The target is the type II toxin-antitoxin system RelE/ParE family toxin from unclassified Aureispira, and the binder is a nanobody of 118 residues, each chain numbered sequentially.

Target sequence: MAKVTVKYSTRALNDLEEIEEYYNQYPSSKQMGQIFQQVEGLKVQPLRGRPIPELKDDKNIRHVNAGNYRVIYHVIAEYLLMILRVFHVRRQLNPNDDLDFNN

Starting nanobody: QVQLVESGGGLVQPGGSLRLSCVDSRSNYKYPIRNWYRQAPGKERELVAALNPFGYTIYADSVKGRFTISRDNAKNTVYLQMRDLKPEDTAVYYCNLEILLEPGPDPWGQGTQVTVSS

A model of the two together, with the target as the first chain:
Amino acid sequence: MAKVTVKYSTRALNDLEEIEEYYNQYPSSKQMGQIFQQVEGLKVQPLRGRPIPELKDDKNIRHVNAGNYRVIYHVIAEYLLMILRVFHVRRQLNPNDDLDFNN
Amino acid sequence: QVQLVESGGGLVQPGGSLRLSCVDSRSNYKYPIRNWYRQAPGKERELVAALNPFGYTIYADSVKGRFTISRDNAKNTVYLQMRDLKPEDTAVYYCNLEILLEPGPDPWGQGTQVTVSS
């Protein structure tokens, strides 16, 4: 079976840097590891996440939860995903401001 | 152009240890996931360990507690420390960079043989 490729937007990588900087203060936290495991799981089951409620008409913009975070991703092709953003679950998502569908 | 070179494989007795190294002498990617895969004869290549750019790791269930992935950024080297080796660990071990931001194919090494046998 062909391997699913996962890419990250620049904004998603910046999100992860901010999350890492926050959890540097809390070395026992498992949050970053949970995010990593959830994204790796998408390589096996790219459609296991659910369409985001903020864009219910688009079945290809999906999320999974990783502890206190939502990982928002775009199924671009059968074997290609892009991680768009990583948000705290309590943050309100505004698709027009928060999502950038580069490429 | 990225070149990955594995070393440290060899023949070892059950219960023994080896440390694999993978030198990445030309990469300037900011956000690689660094992976070790293995492939035994007649089997599919399988992920053994992954280390993301933020230092978090994933291991295959069959190696948890026995193998440790780590990196030395000053040497552009990723390691796989293998302890308590078993005959079922016999395989060619490959390192791989998973490129998260830039387009293009993920680079692979040519592999190093690990043989666990009495």

Every structure and every outcome below is computed rather than measured: binding was judged from modelled complexes and the confidence placed in their interfaces.

The first candidate carries the mutation E98→D in CDR3 of the starting design. In that design, binder E98 forms a salt bridge with target K43, although the like-charged target E40 is also close. The mutation is predicted to be strongly harmful, and the starting design remains the running best. The candidate's modelled placement is too uncertain for its new contacts to be read. Aspartate keeps the charge but is shorter, which may make K43 harder to reach.

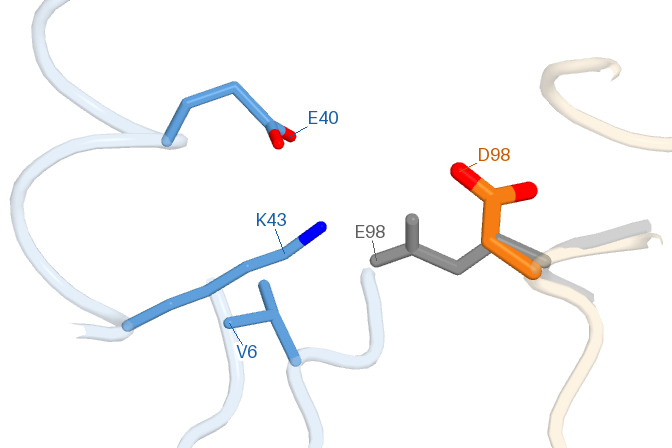
Close-up of E98→D laid onto the earlier design's pose, with the old side chain in gray, the new one in orange and target residues V6, E40 and K43 in blue. Each close-up shows one of several predicted models, with close polar atoms joined by dashes; the discussion ignores those that don't recur across predictions.

The next candidate takes the starting design and changes E102→L, also in CDR3. The backbone of E102 hydrogen-bonds to target K7. The result is a plain predicted loss, so the starting design stays in place. L102 keeps the backbone bond, while binder F54 gains packing on target L13 and F36, and Y56 and I58 lose packing on M32 and F36 respectively. Giving up a negative charge near a target lysine may be part of the cost.

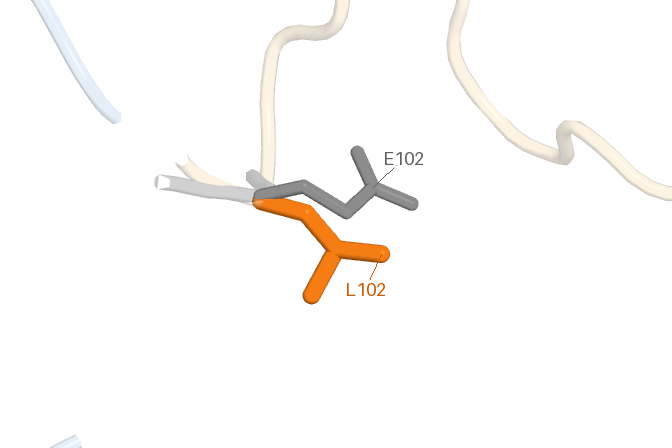
Close-up of E102→L, with no target residue close enough to be drawn.

In CDR2, I58 lies against target F36, Q37 and E40, and the mutation here is I58→V. This candidate ranks lower than the running best, which is unchanged. V58 still packs on the same three target residues, so the list of contacts does not account for the loss. A likely reason is size: valine is the smaller side chain and offers less greasy surface to F36.

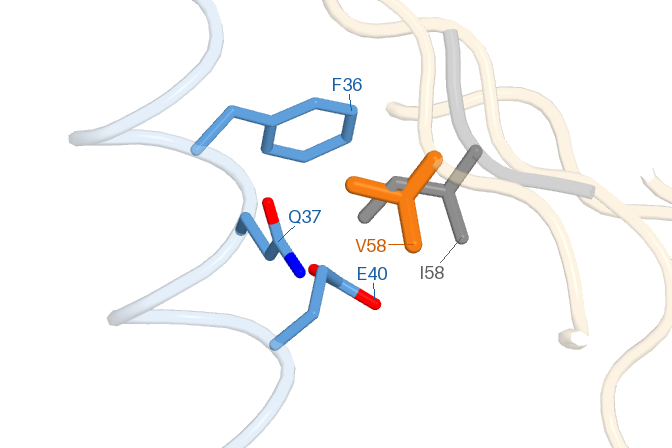
Close-up of I58→V, with target residues F36, Q37 and E40 drawn.

A second substitution at position 102 is E102→R, again made on the starting design, where the residue's backbone bonds to target K7. It too is predicted to be harmful, and is not kept. No trustworthy set of new contacts emerges from the model. Arginine replaces a negative charge with a positive one, which probably sits poorly near the positively charged K7.

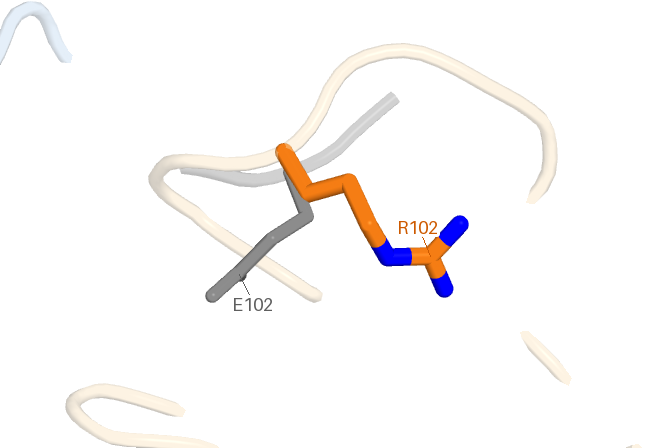
Close-up of E102→R, with no target residue close enough to be drawn.

Near the end of CDR3, D106 makes only marginal contact with target K7. The mutation D106→Q gives a large predicted loss, and the starting design is retained. The complex is modelled without enough confidence to say what Q106 touches. Glutamine is polar but uncharged, so the candidate plausibly forfeits a favorable electrostatic influence on K7, even though the original contact is slight.

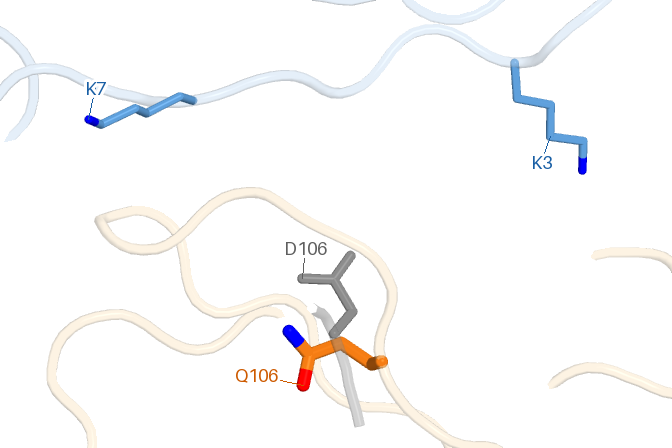
Close-up of D106→Q, with target residues K3 and K7 drawn.

The following candidate alters CDR1 by Y31→V. Binder Y31 packs on target L13 and E17 and also hydrogen-bonds to E17. Removing it is predicted to be severely harmful, and the running best does not change. Where V31 would settle remains unclear in the model. Valine is greasy but small, and it has neither an aromatic ring nor a hydroxyl group, so it probably cannot replace both the packing and the hydrogen bond.

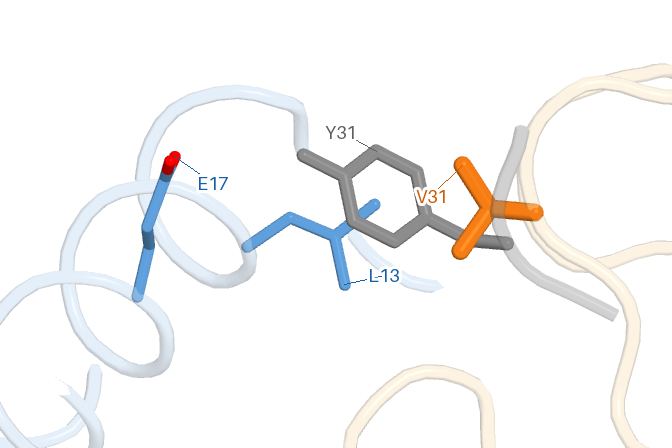
Close-up of Y31→V, with target residues L13 and E17 drawn.

Position 106 is changed once more in the starting design, this time by D106→K, at the site that only grazes target K7. The candidate ranks far lower and is set aside. Its interface, too, is modelled too loosely for new contacts to be assigned. Here the charge is reversed, and a lysine facing a target surface that already presents K7 would be expected to meet repulsion.

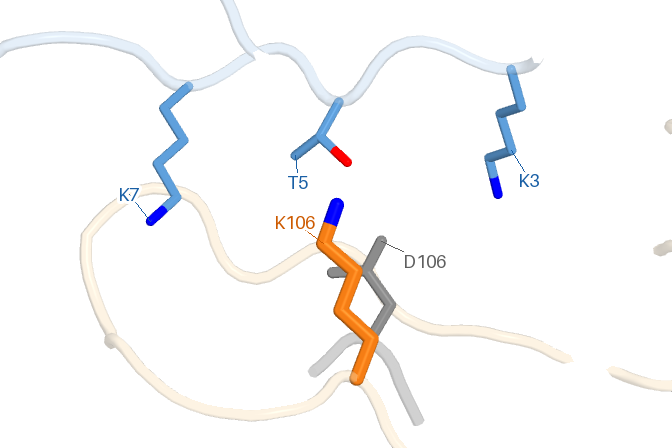
Close-up of D106→K, with target residues K3, T5 and K7 drawn.

I99, in the middle of CDR3, reaches target K7 through a backbone hydrogen bond, and the mutation is I99→V. A predicted loss of plain size follows, leaving the starting design as the running best. V99 keeps the backbone bond, and binder D106 even gains a salt bridge with K7. The contacts therefore do not explain the lower rank; the slightly smaller side chain may simply support the loop less well.

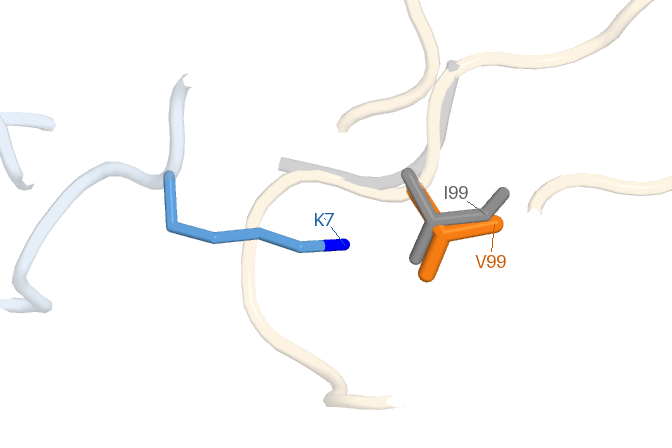
Close-up of I99→V, with target residue K7 drawn.

Another candidate returns to position 98 with E98→M, replacing the residue that pairs with target K43 and sits close to E40. The prediction is strongly unfavorable, and the mutation is not carried forward. No reliable contacts can be listed for M98. Methionine is fairly long but carries no charge, so it would relieve the tension with E40 only by giving up the salt bridge with K43.

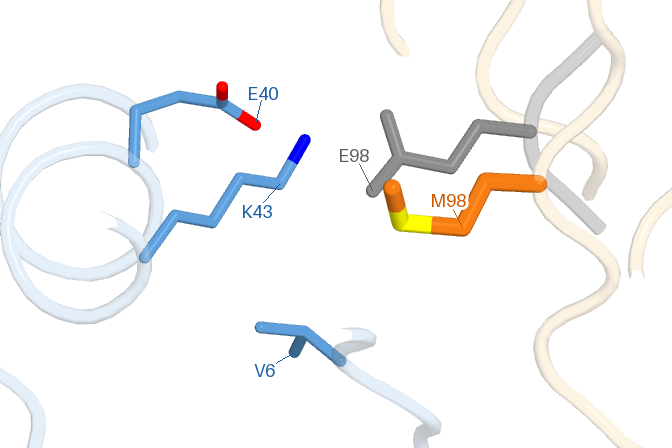
Close-up of E98→M, with target residues V6, E40 and K43 drawn.

T57→F places a large aromatic side chain in CDR2, where T57 makes only slight contact with target F36. The candidate ranks lower than the running best, which still is the starting design. F57 touches F36 no more firmly than the threonine did. The added greasy bulk thus appears to earn no packing in return, though the contacts do not show what makes it costly.

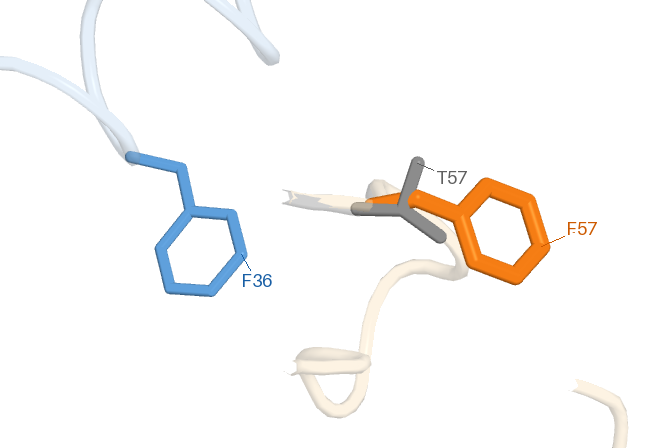
Close-up of T57→F, with target residue F36 drawn.

In CDR1, N28 has no lasting contact with the target, and the mutation is N28→T. This candidate ranks higher, a plain predicted gain, and becomes the running best. T28 does not touch the target steadily either, so the improvement cannot be traced to a new contact. An indirect effect on the loop is possible, but the model does not establish one.

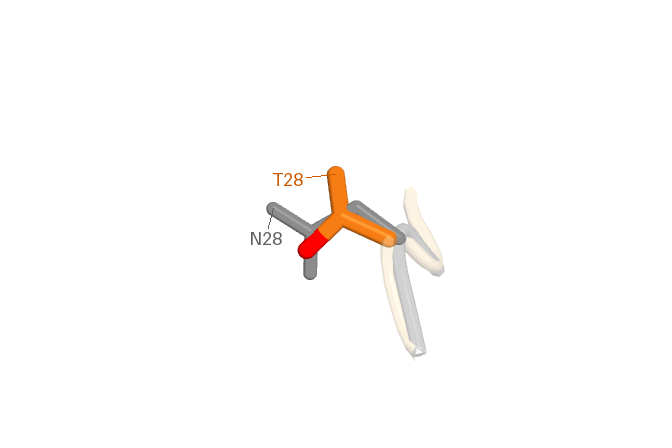
Close-up of N28→T, with no target residue close enough to be drawn.

With T28 now in place, E98→D is made again. As before, E98 bridges to target K43 with E40 nearby. The shorter acid is once more predicted to be very harmful, and the T28 design stands. This time contacts can be read: D98 forms salt bridges with both K3 and K43, remains close to E40, and the whole pose shifts. An extra salt bridge evidently does not compensate, perhaps because the shorter side chain draws the binder out of its better placement.

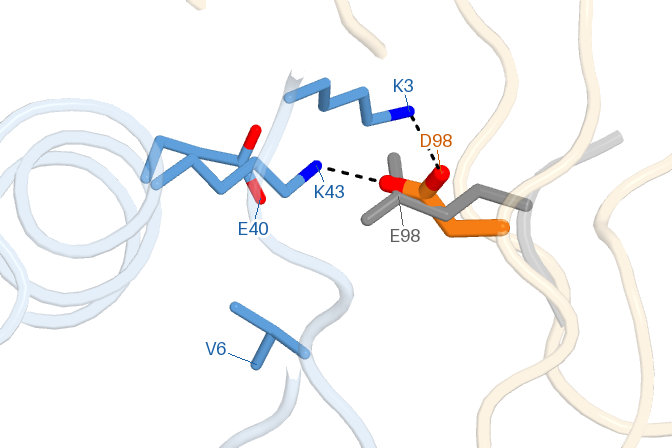
Close-up of E98→D on the T28 design, with target residues K3, V6, E40 and K43 drawn.

I58→V is likewise repeated on the T28 design, where I58 packs on target F36, Q37 and E40. The predicted loss is now large, and isoleucine is retained. V58 has no lasting contact with the target in this model, whereas in the earlier background it kept all three. The smaller side chain seems less able to hold this greasy contact.

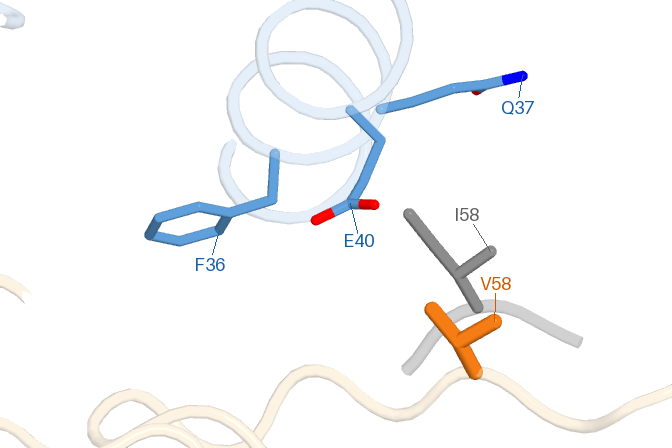
Close-up of I58→V on the T28 design, with target residues F36, Q37 and E40 drawn.

The same background receives I99→V, at the position whose backbone bonds to target K7. It ranks far lower, so the running best is unchanged. V99 still makes that backbone bond, and the listed contacts again leave the result unexplained. A modest loss of side-chain bulk within CDR3 remains the simplest guess.

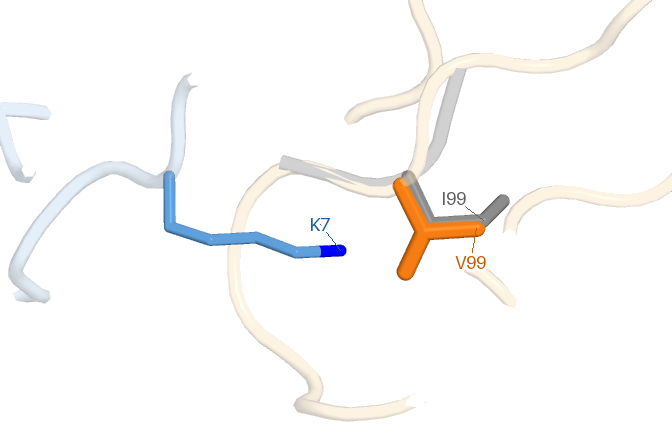
Close-up of I99→V on the T28 design, with target residue K7 drawn.

G104→Y introduces a bulky aromatic residue into CDR3, at a glycine that scarcely meets target K7. The mutation is predicted to be strongly harmful and is dropped. Y104 has the same marginal contact with K7 as the glycine had. The tyrosine therefore adds size without visible benefit at the interface, and that size may disturb the loop.

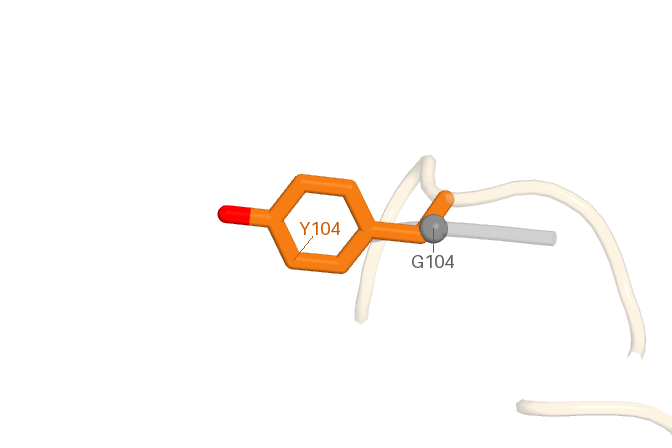
Close-up of G104→Y, with no target residue close enough to be drawn.

N52, in CDR2, packs on target F36, and the next mutation is N52→S. The candidate falls well below the running best, which keeps its asparagine. S52 still packs on F36, but two hydrogen bonds disappear elsewhere: binder Y37 to target K3, and binder Y56 to target E20. The smaller side chain may leave the neighboring parts of the binder less well placed.

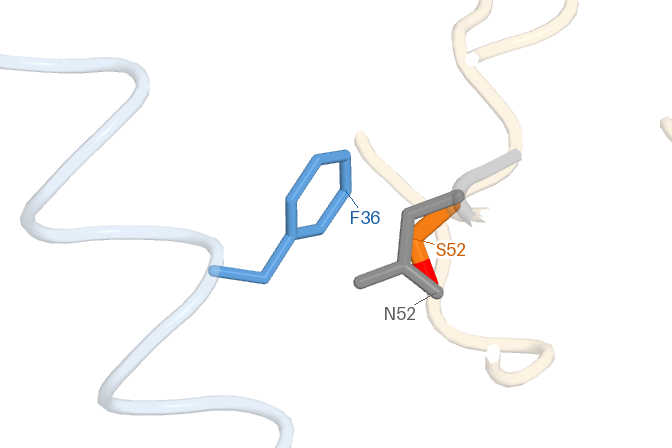
Close-up of N52→S, with target residue F36 drawn.

The same asparagine is then replaced by glycine, N52→G, again removing a side chain that rests on target F36. This is another large predicted loss, and the T28 design remains the running best. G52 has no steady contact with the target, and the hydrogen bond from Y56 to E20 is missing here as well. With no side chain beyond a hydrogen, glycine has little to offer F36.

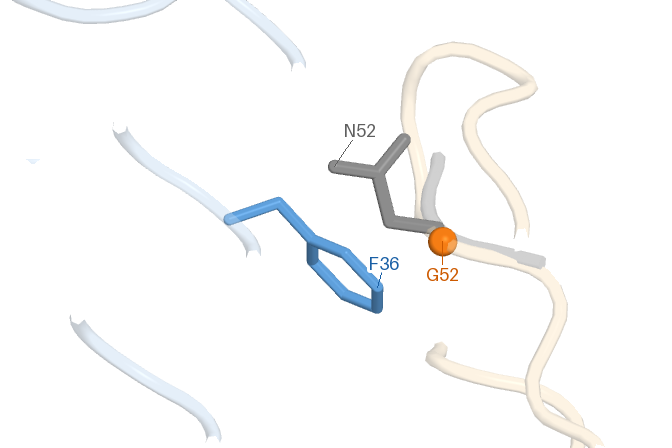
Close-up of N52→G, with target residue F36 drawn.

P32→V changes a CDR1 residue that has no steady contact with the target, although its neighbors Y31 and I33 both do. The candidate ranks higher, a plain predicted gain over the T28 design, and replaces it as the running best. V32 makes no lasting contact itself. Elsewhere, binder L101 gains packing on target T10, and D106 gains a salt bridge with K7. These may contribute, but the same salt bridge also accompanied the unfavorable I99→V, so it cannot be a sufficient explanation.

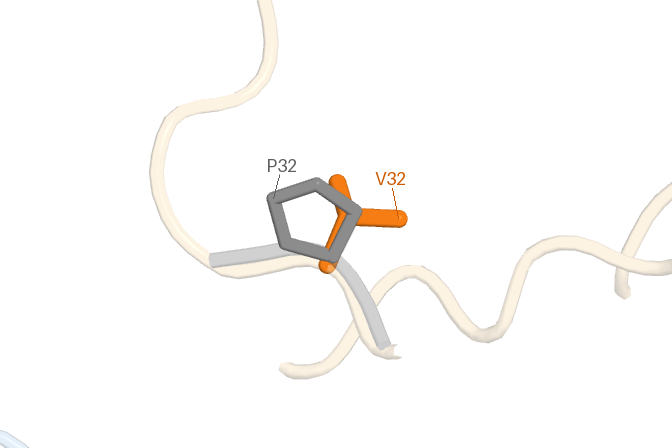
Close-up of P32→V on the T28 design, with no target residue close enough to be drawn.

The overall best is therefore the starting nanobody with N28→T and P32→V. It is predicted to be far better than the starting design, and its modelled interface is confident.

Final nanobody: QVQLVESGGGLVQPGGSLRLSCVDSRSTYKYVIRNWYRQAPGKERELVAALNPFGYTIYADSVKGRFTISRDNAKNTVYLQMRDLKPEDTAVYYCNLEILLEPGPDPWGQGTQVTVSS

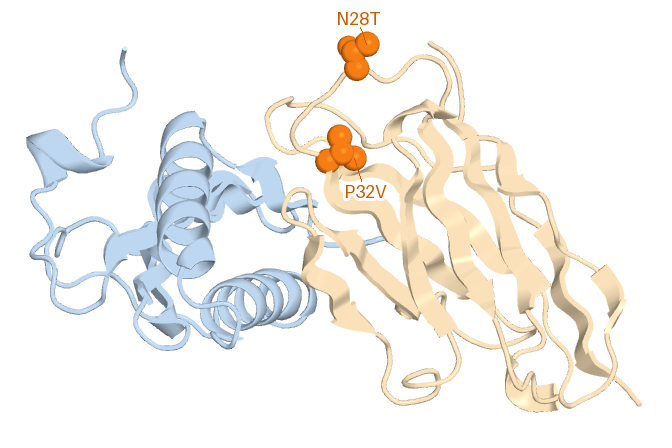
The whole final complex, with the target in pale blue, the binder in pale orange and the side chains that differ from the start shown as orange spheres.

Taken together, the predictions favor a binder that meets this target with a few well-fitted side chains. At position 31, they favor a tyrosine that can both pack on L13 and E17 and hydrogen-bond to E17; valine is a poor substitute. Around target F36, they favor isoleucine at 58 and asparagine at 52, since every smaller replacement ranks lower. Position 57, beside them, gains nothing from a large aromatic group.

In CDR3, position 98 calls for an acid of glutamate's length facing K43. Aspartate fails in both backgrounds and uncharged methionine fails too, despite the nearby E40. Acidic residues also suit positions 102 and 106 near K7: neutral and positively charged replacements are all predicted to be harmful, although the contacts explain this only in part. Isoleucine is preferred at 99 and glycine at 104, for reasons the contacts leave open.

Both favorable mutations lie at CDR1 positions without steady target contact, so residues beside the interface deserve attention as well as those within it. Why threonine at 28 and valine at 32 help remains uncertain. What the predictions advise against is clearer: trimming the side chains that touch F36, shortening or neutralizing the acid that pairs with K43, placing positive charge near K7, and adding aromatic bulk where it finds no packing.